# Side-chain requirements for a nanobody against a *Sparus aurata* V-set domain

The target was an immunoglobulin V-set domain-containing protein from *Sparus aurata*, with the sequence: LTALIHELFLPLGVGCEELSPDKNEESSLEDSTVTLSYTYSKQADSNDHFFWYQQYPGKPPEFLLYISGLNVTRPAESLKSDTKFSTKLSEEKRGVILQISSAAVTDSVVYYCAVSDFNSHDTENQIR

The starting binder was a 117-residue nanobody (VHH): QVQLQESGGGLVQPGGSLRLSCAASGSTFSGKGVGWYRQAPGKQREPVAISLDEDNTAYAEPVKGRFTISRDNAQNKVYLQMNSLKPEDTAVYYCWLLNFRSASDSWGQGTQVTVSS

The two are predicted to dock like this:
Amino acid sequence: LTALIHELFLPLGVGCEELSPDKNEESSLEDSTVTLSYTYSKQADSNDHFFWYQQYPGKPPEFLLYISGLNVTRPAESLKSDTKFSTKLSEEKRGVILQISSAAVTDSVVYYCAVSDFNSHDTENQIR
Amino acid sequence: QVQLQESGGGLVQPGGSLRLSCAASGSTFSGKGVGWYRQAPGKQREPVAISLDEDNTAYAEPVKGRFTISRDNAQNKVYLQMNSLKPEDTAVYYCWLLNFRSASDSWGQGTQVTVSS
Repeated sequence: LTALIHELFLPLGVGCEELSPDKNEESSLEDSTVTLSYTYSKQADSNDHFFWYQQYPGKPPEFLLYISGLNVTRPAESLKSDTKFSTKLSEEKRGVILQISSAAVTDSVVYYCAVSDFNSHDTENQIR
Repeated sequence: QVQLQESGGGLVQPGGSLRLSCAASGSTFSGKGVGWYRQAPGKQREPVAISLDEDNTAYAEPVKGRFTISRDNAQNKVYLQMNSLKPEDTAVYYCWLLNFRSASDSWGQGTQVTVSS
């Protein structure tokens, strides 16, 4: 059986195009671990905040996981005891990675990564 | 909408201690990221202590072992205990709240901490 992980898109946000998906789509076998990744336009630092969302067809995006530029993570409340999703920064902090363990057909949906840089006082750096 | 108000800043001698407090209205700290940032004159605002939940806390290297962030979700307050203060800690300290669902944040107005003889 083959599970498809749909295209990663950077959501429109305040600021600039700072993340690029490494692939638009990822295909995987059921029960395998799937790796989705984005390349960041710079080396992540203590002011960078990354957010993973999952979106089922016809539903709004739902928050999955957060990771800071200091490599500190926080899953959505509903996932705190769940080990299916994990996130990390790539080597040298130039990429953001989502891992989906034990992939299932129900995981074949759209995943988004967003970045926000809070080193400014203004709302222009907020992201949706 | 969301309003954050810091208190507890002031003038303190090197080696002294201060406890900063942040109260929120228009939102709760429960289920949110919370933190303290600081900005010294002529420098960018930088994170000092961030608590993503009760079990996930990070500190900037210069303050590790000296500063402690804590929450009181029942009172809807966040604290920063600052011990062994140094002149380098002189800055305006800002309370920060992060909404994970919306990827948005809120800032307080800041409280001045001055460490000087």

The site combined target strand residues, including H49, F51, Y53, F63, Y66, V72 and R74, with loop residues such as S46, K80 and F118. The nanobody met the aromatic residues mainly through CDR3, while CDR2 lay against Y66, V72, R74 and K80, and the framework reached S46, H49 and F118. Residues are numbered sequentially along each chain, without an antibody numbering scheme. All structures and binding outcomes described here were computed, and none was measured.

## CDR3 along the aromatic face

Predicted affinity for the target after R101D was essentially unchanged. Both arginine and aspartate at this CDR3 position only grazed the target's Y53 and F63, which probably explains why reversing the charge mattered so little. A new hydrogen bond from binder N56 to the backbone of target T73 brought no clear benefit, and the starting design remained the running best.

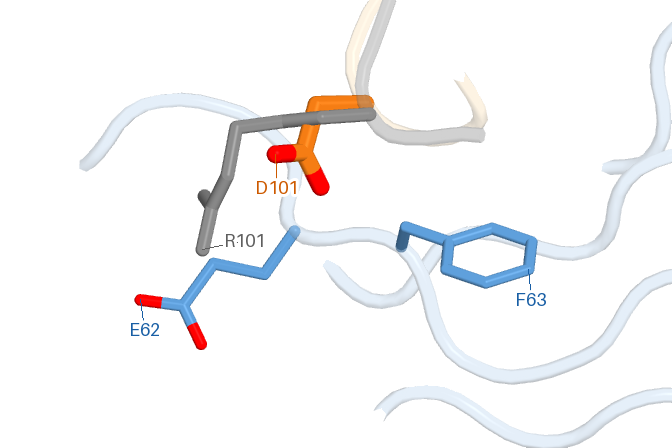
R101D near target E62 and F63, with the old side chain in gray, the new one in orange and target residues in blue. Throughout, dashed lines are the polar contacts of just the one model drawn; some don't hold up in repeat predictions, and the text doesn't count them.

The A103P variant looked like a large step backward in the predictions. Binder A103 had rested against target F51, but with proline no reliable binding pose emerged. Proline restricts the backbone and lacks an amide hydrogen, so it may have been incompatible with the shape CDR3 needed here.

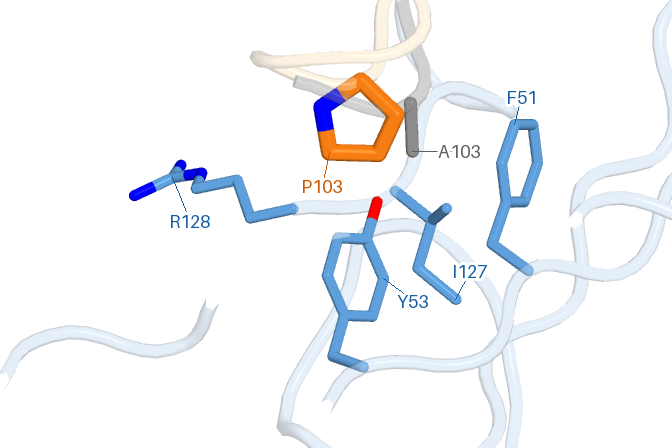
A103P laid onto the earlier design's pose, with target F51, Y53, I127 and R128.

S104T, when placed in the running best, left modelled binding about where it was. Neither side chain made a persistent target contact, so the added methyl group apparently had nothing to engage. Binder R45 gained a backbone hydrogen bond with target N119, but the substitution was not retained.

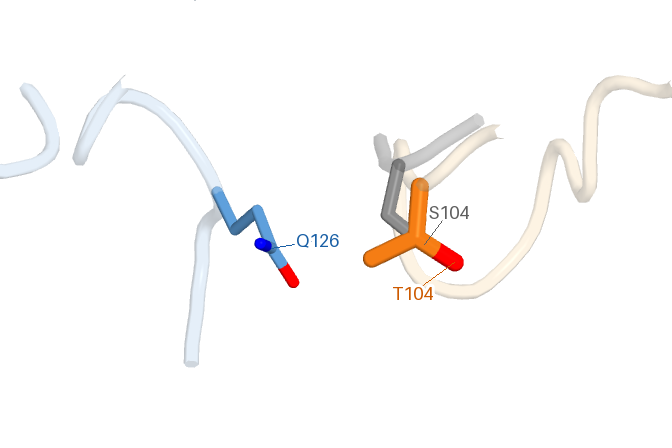
S104T beside target Q126.

Predicted affinity after D105S was greatly improved, and this variant became the running best. Aspartate and serine both packed against target F118, so the contacts alone did not explain the gain. One plausible reason is that a carboxylate is costly to strip of water beside a phenyl ring, whereas a small neutral side chain can sit there more cheaply.

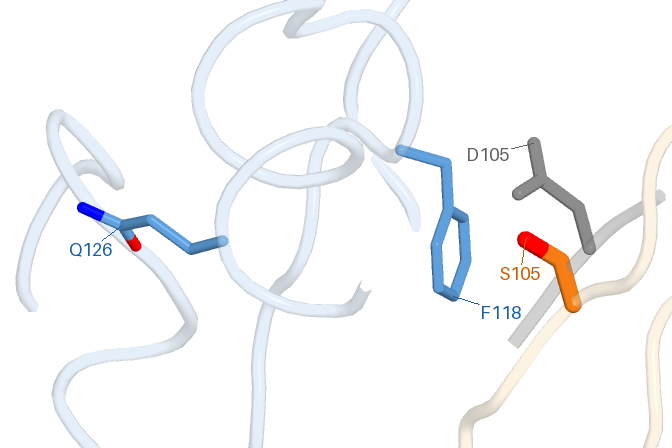
D105S with target F118 and Q126.

The F100Y variant looked like a clear computed improvement. Tyrosine preserved the phenylalanine's packing against target F51, F63, Y66 and R74, together with its backbone hydrogen bond to Y53. Elsewhere, binder Q44 came to rest on target N119, and binder D53 on target R74 and K80. The hydroxyl may suit a patch where aromatic and polar groups meet, although it formed no identified bond of its own. F100Y was carried forward with D105S.

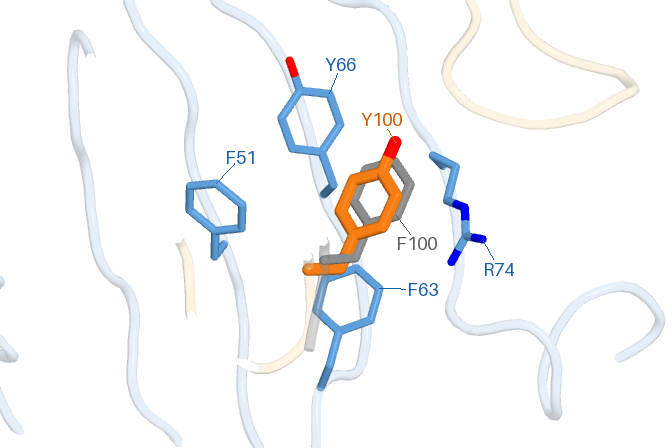
F100Y among target F51, F63, Y66 and R74.

S104T, introduced into this new running best, again left predicted binding much as it was. Here the serine brushed target F118, while threonine packed against I127 instead. This apparently peripheral contact offered no clear advantage, and serine was kept.

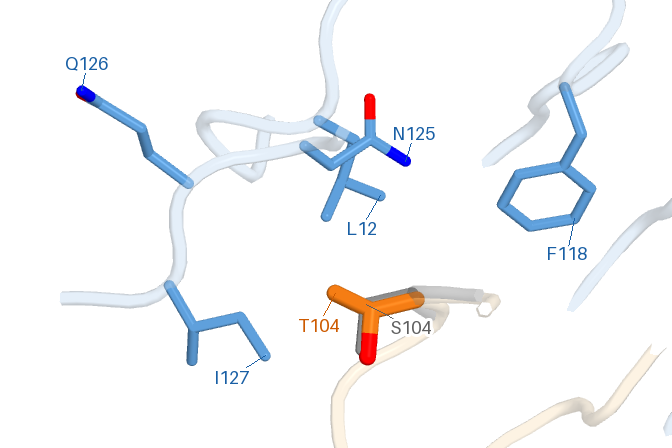
S104T with target L12, F118, N125, Q126 and I127.

Modelled affinity after R101D was also unchanged in this background. Either residue remained at the fringe of target Y53 and F63, and the contact between binder Q44 and target N119 disappeared without evident cost. Position 101 thus seemed indifferent to the sign of its charge, and arginine stayed.

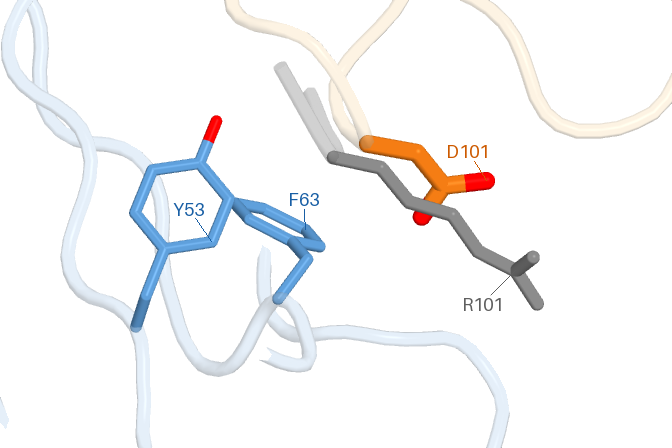
R101D beside target Y53 and F63.

## CDR3 around target F118 and Y66

The W96F variant looked like a step backward in predicted binding. Binder W96 had spanned target H49 and F118, whereas the smaller phenylalanine reached only F118, and the pose shifted. Binder Y37 gained packing on F118, but the backbone hydrogen bond between binder L52 and target R74 was lost, as was the packing of binder Q44 on N119 and D53 on K80. The larger indole probably helped to fix the orientation of the whole nanobody.

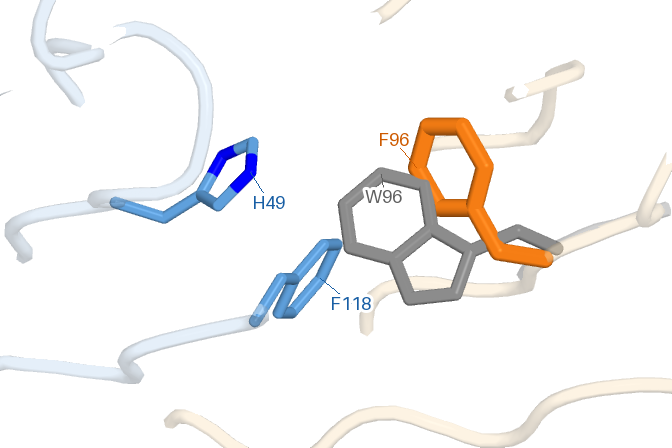
W96F with target H49 and F118.

L98E, when placed in the running best, shifted computed binding sharply for the worse. Binder L98 had lain among target F51, Y66 and F118, linking the strands to the loop. With glutamate, the complex could not be modelled with confidence. Burying a negative charge among three aromatic rings was the likely difficulty.

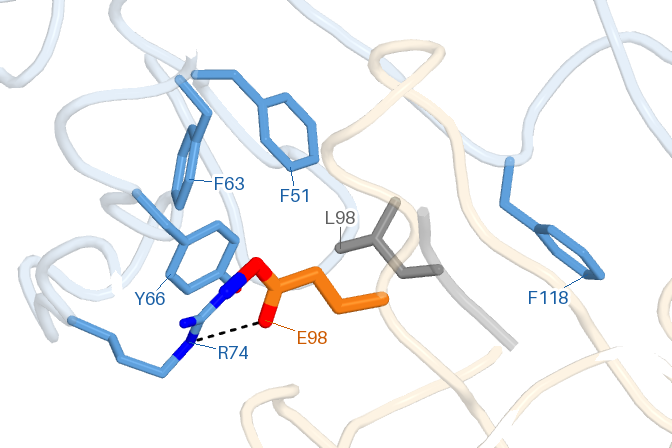
L98E with target F51, F63, Y66, R74 and F118.

Predicted affinity after Y100E was greatly reduced. Glutamate kept the backbone hydrogen bond to target Y53 and the contact with F63, but gave up packing on F51, Y66 and R74. It formed a salt bridge with R74, while binder D53 lost its own salt bridge and packing with that arginine, and binder Q44 left N119. New contacts from binder Y37 to target F118, and from L52 and N56 to target T73, did not compensate. The ion pair had in effect changed hands, and the broad ring shared by phenylalanine and tyrosine appeared to matter much more.

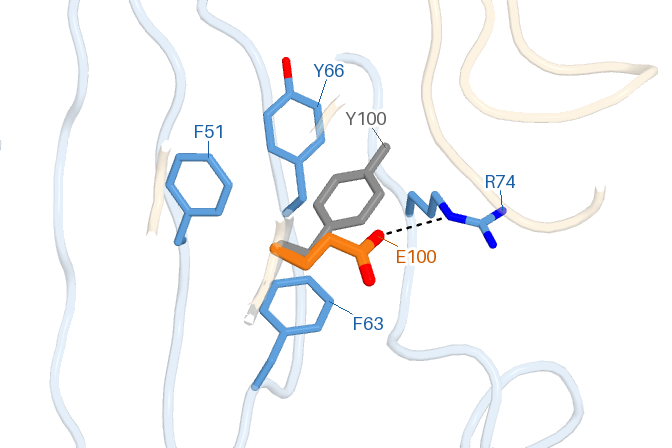
Y100E among target F51, F63, Y66 and R74.

The S105P variant looked like a major setback in the model. Proline still packed against target F118, but the pose moved, separating binder W96 from target H49 and removing the packing of binder D53 on R74. Binder Y37 gained a contact with F118 and a hydrogen bond to the backbone of S46. Being uncharged was evidently insufficient at position 105, perhaps because the backbone also needed a conformation that proline could not provide.

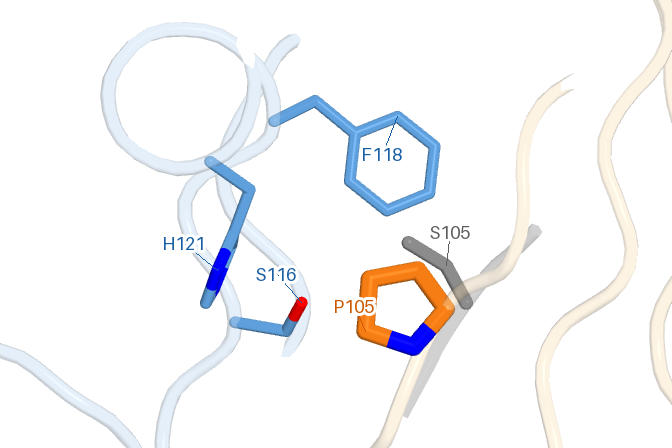
S105P with target S116, F118 and H121.

L98F, introduced into the running best, shifted predicted binding very unfavorably. Leucine had fitted against target F51, Y66 and F118, but phenylalanine yielded no dependable pose despite being hydrophobic too. Together with L98E, this suggested a space selective for shape as well as polarity, probably too confined for a rigid ring.

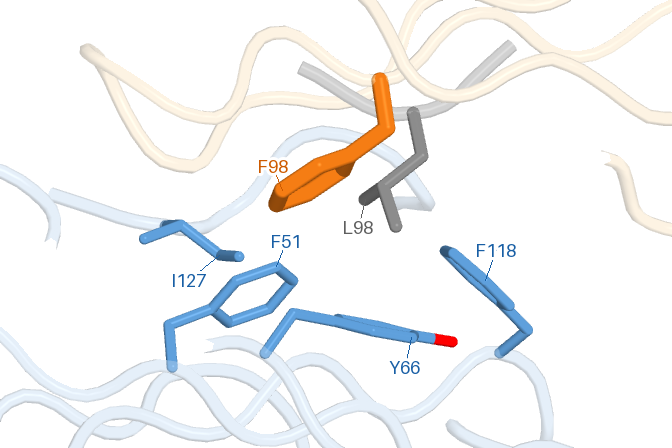
L98F with target F51, Y66, F118 and I127.

## CDR1, CDR2 and the base of CDR3

Computed affinity after G31D was about the same. In CDR1, G31 had made a backbone hydrogen bond with target R74, whereas aspartate made only glancing contact and formed no salt bridge. Binder D53 also lost its packing on target K80. Placing an acid near the arginine gave no net benefit, so glycine was kept.

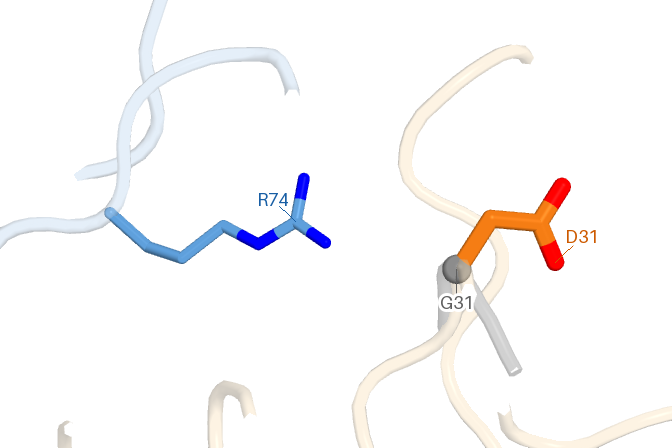
G31D beside target R74.

The T57I variant looked neither better nor worse in the predictions. This CDR2 threonine had only skimmed target V72, and isoleucine made no lasting contact. The extra hydrophobic surface presumably faced solvent, and the substitution was not adopted.

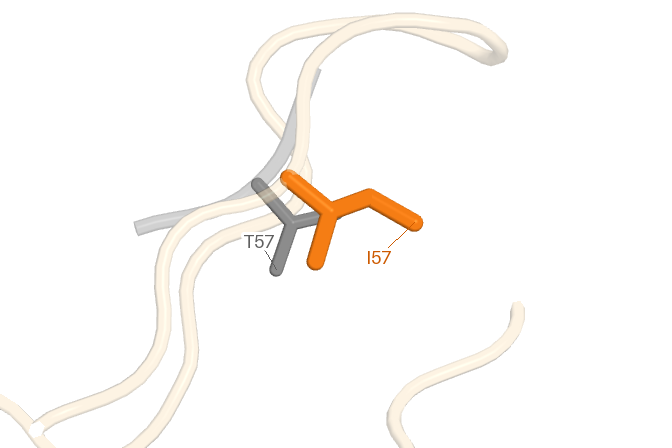
T57I, with no target residue close enough to be drawn.

S106F, when placed in the running best, left expected binding roughly where it was. Although its binder neighbors S105 and W107 both touched target F118, neither serine nor phenylalanine at 106 engaged the target consistently. The side chain probably pointed away from the site, and serine remained.

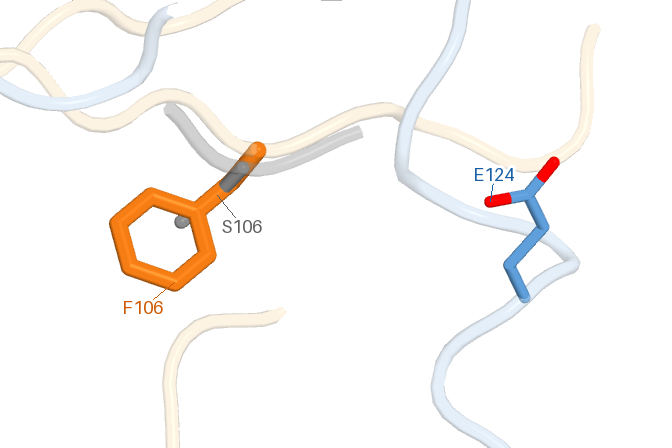
S106F near target E124.

Predicted affinity after G31T was essentially unchanged, and the running best stood. Threonine preserved the backbone hydrogen bond with target R74, an interaction that requires no particular side chain. Since aspartate had lost this bond with little effect, position 31 appeared to contribute little.

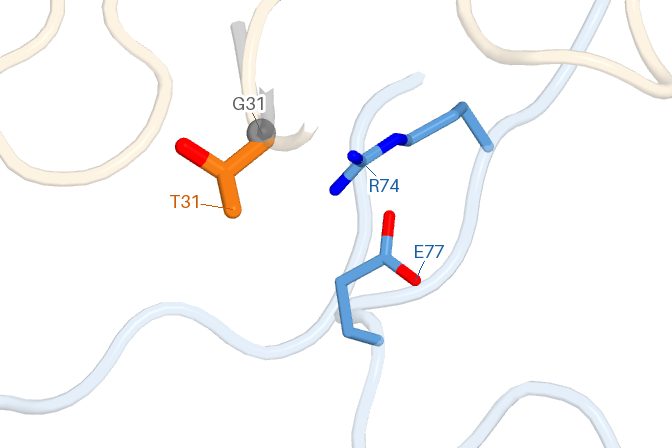
G31T with target R74 and E77.

## The resulting interface

The best design overall carried F100Y and D105S: QVQLQESGGGLVQPGGSLRLSCAASGSTFSGKGVGWYRQAPGKQREPVAISLDEDNTAYAEPVKGRFTISRDNAQNKVYLQMNSLKPEDTAVYYCWLLNYRSASSSWGQGTQVTVSS

Its predicted binding was far better than that of the starting nanobody, and its interface was modelled with confidence.

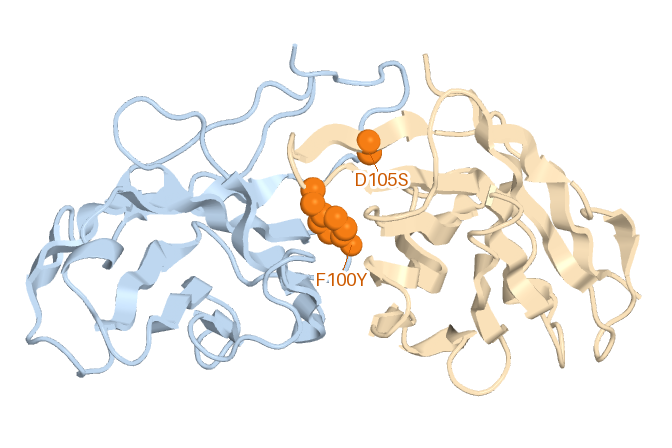
The whole final complex, with the target in pale blue, the binder in pale orange and the side chains that differ from the start as orange spheres.

## What the target asks of a binder

The predictions favored a CDR3 closely fitted to the target's aromatic residues. They preferred tryptophan at binder position 96 to span target H49 and F118, leucine at 98 between F51, Y66 and F118, and an aromatic ring at 100 against F51, F63, Y66 and R74, with tyrosine ahead of phenylalanine. Small residues suited the adjoining positions: alanine at 103, which in the final model touched F51 and made a backbone hydrogen bond with Y53, and neutral serine at 105 against F118.

Around this core, binder L52 packed on target Y66, V72 and R74, and D53 formed salt bridges with R74 and K80. Framework residues Y37, Q44, P47 and W107 met target H49, N119, S46 and F118, respectively. These binder positions were never varied, so their preferences remained untested.

The predictions disfavored acidic side chains at 98, 100 and 105, proline at 103 and 105, a smaller ring at 96, and a ring in place of leucine at 98. The substitutions tried at 31, 57, 101, 104 and 106 made little difference. Modelled binding depended chiefly on uncharged side chains of suitable size against the aromatic face, supported by a CDR3 backbone able to hold them there.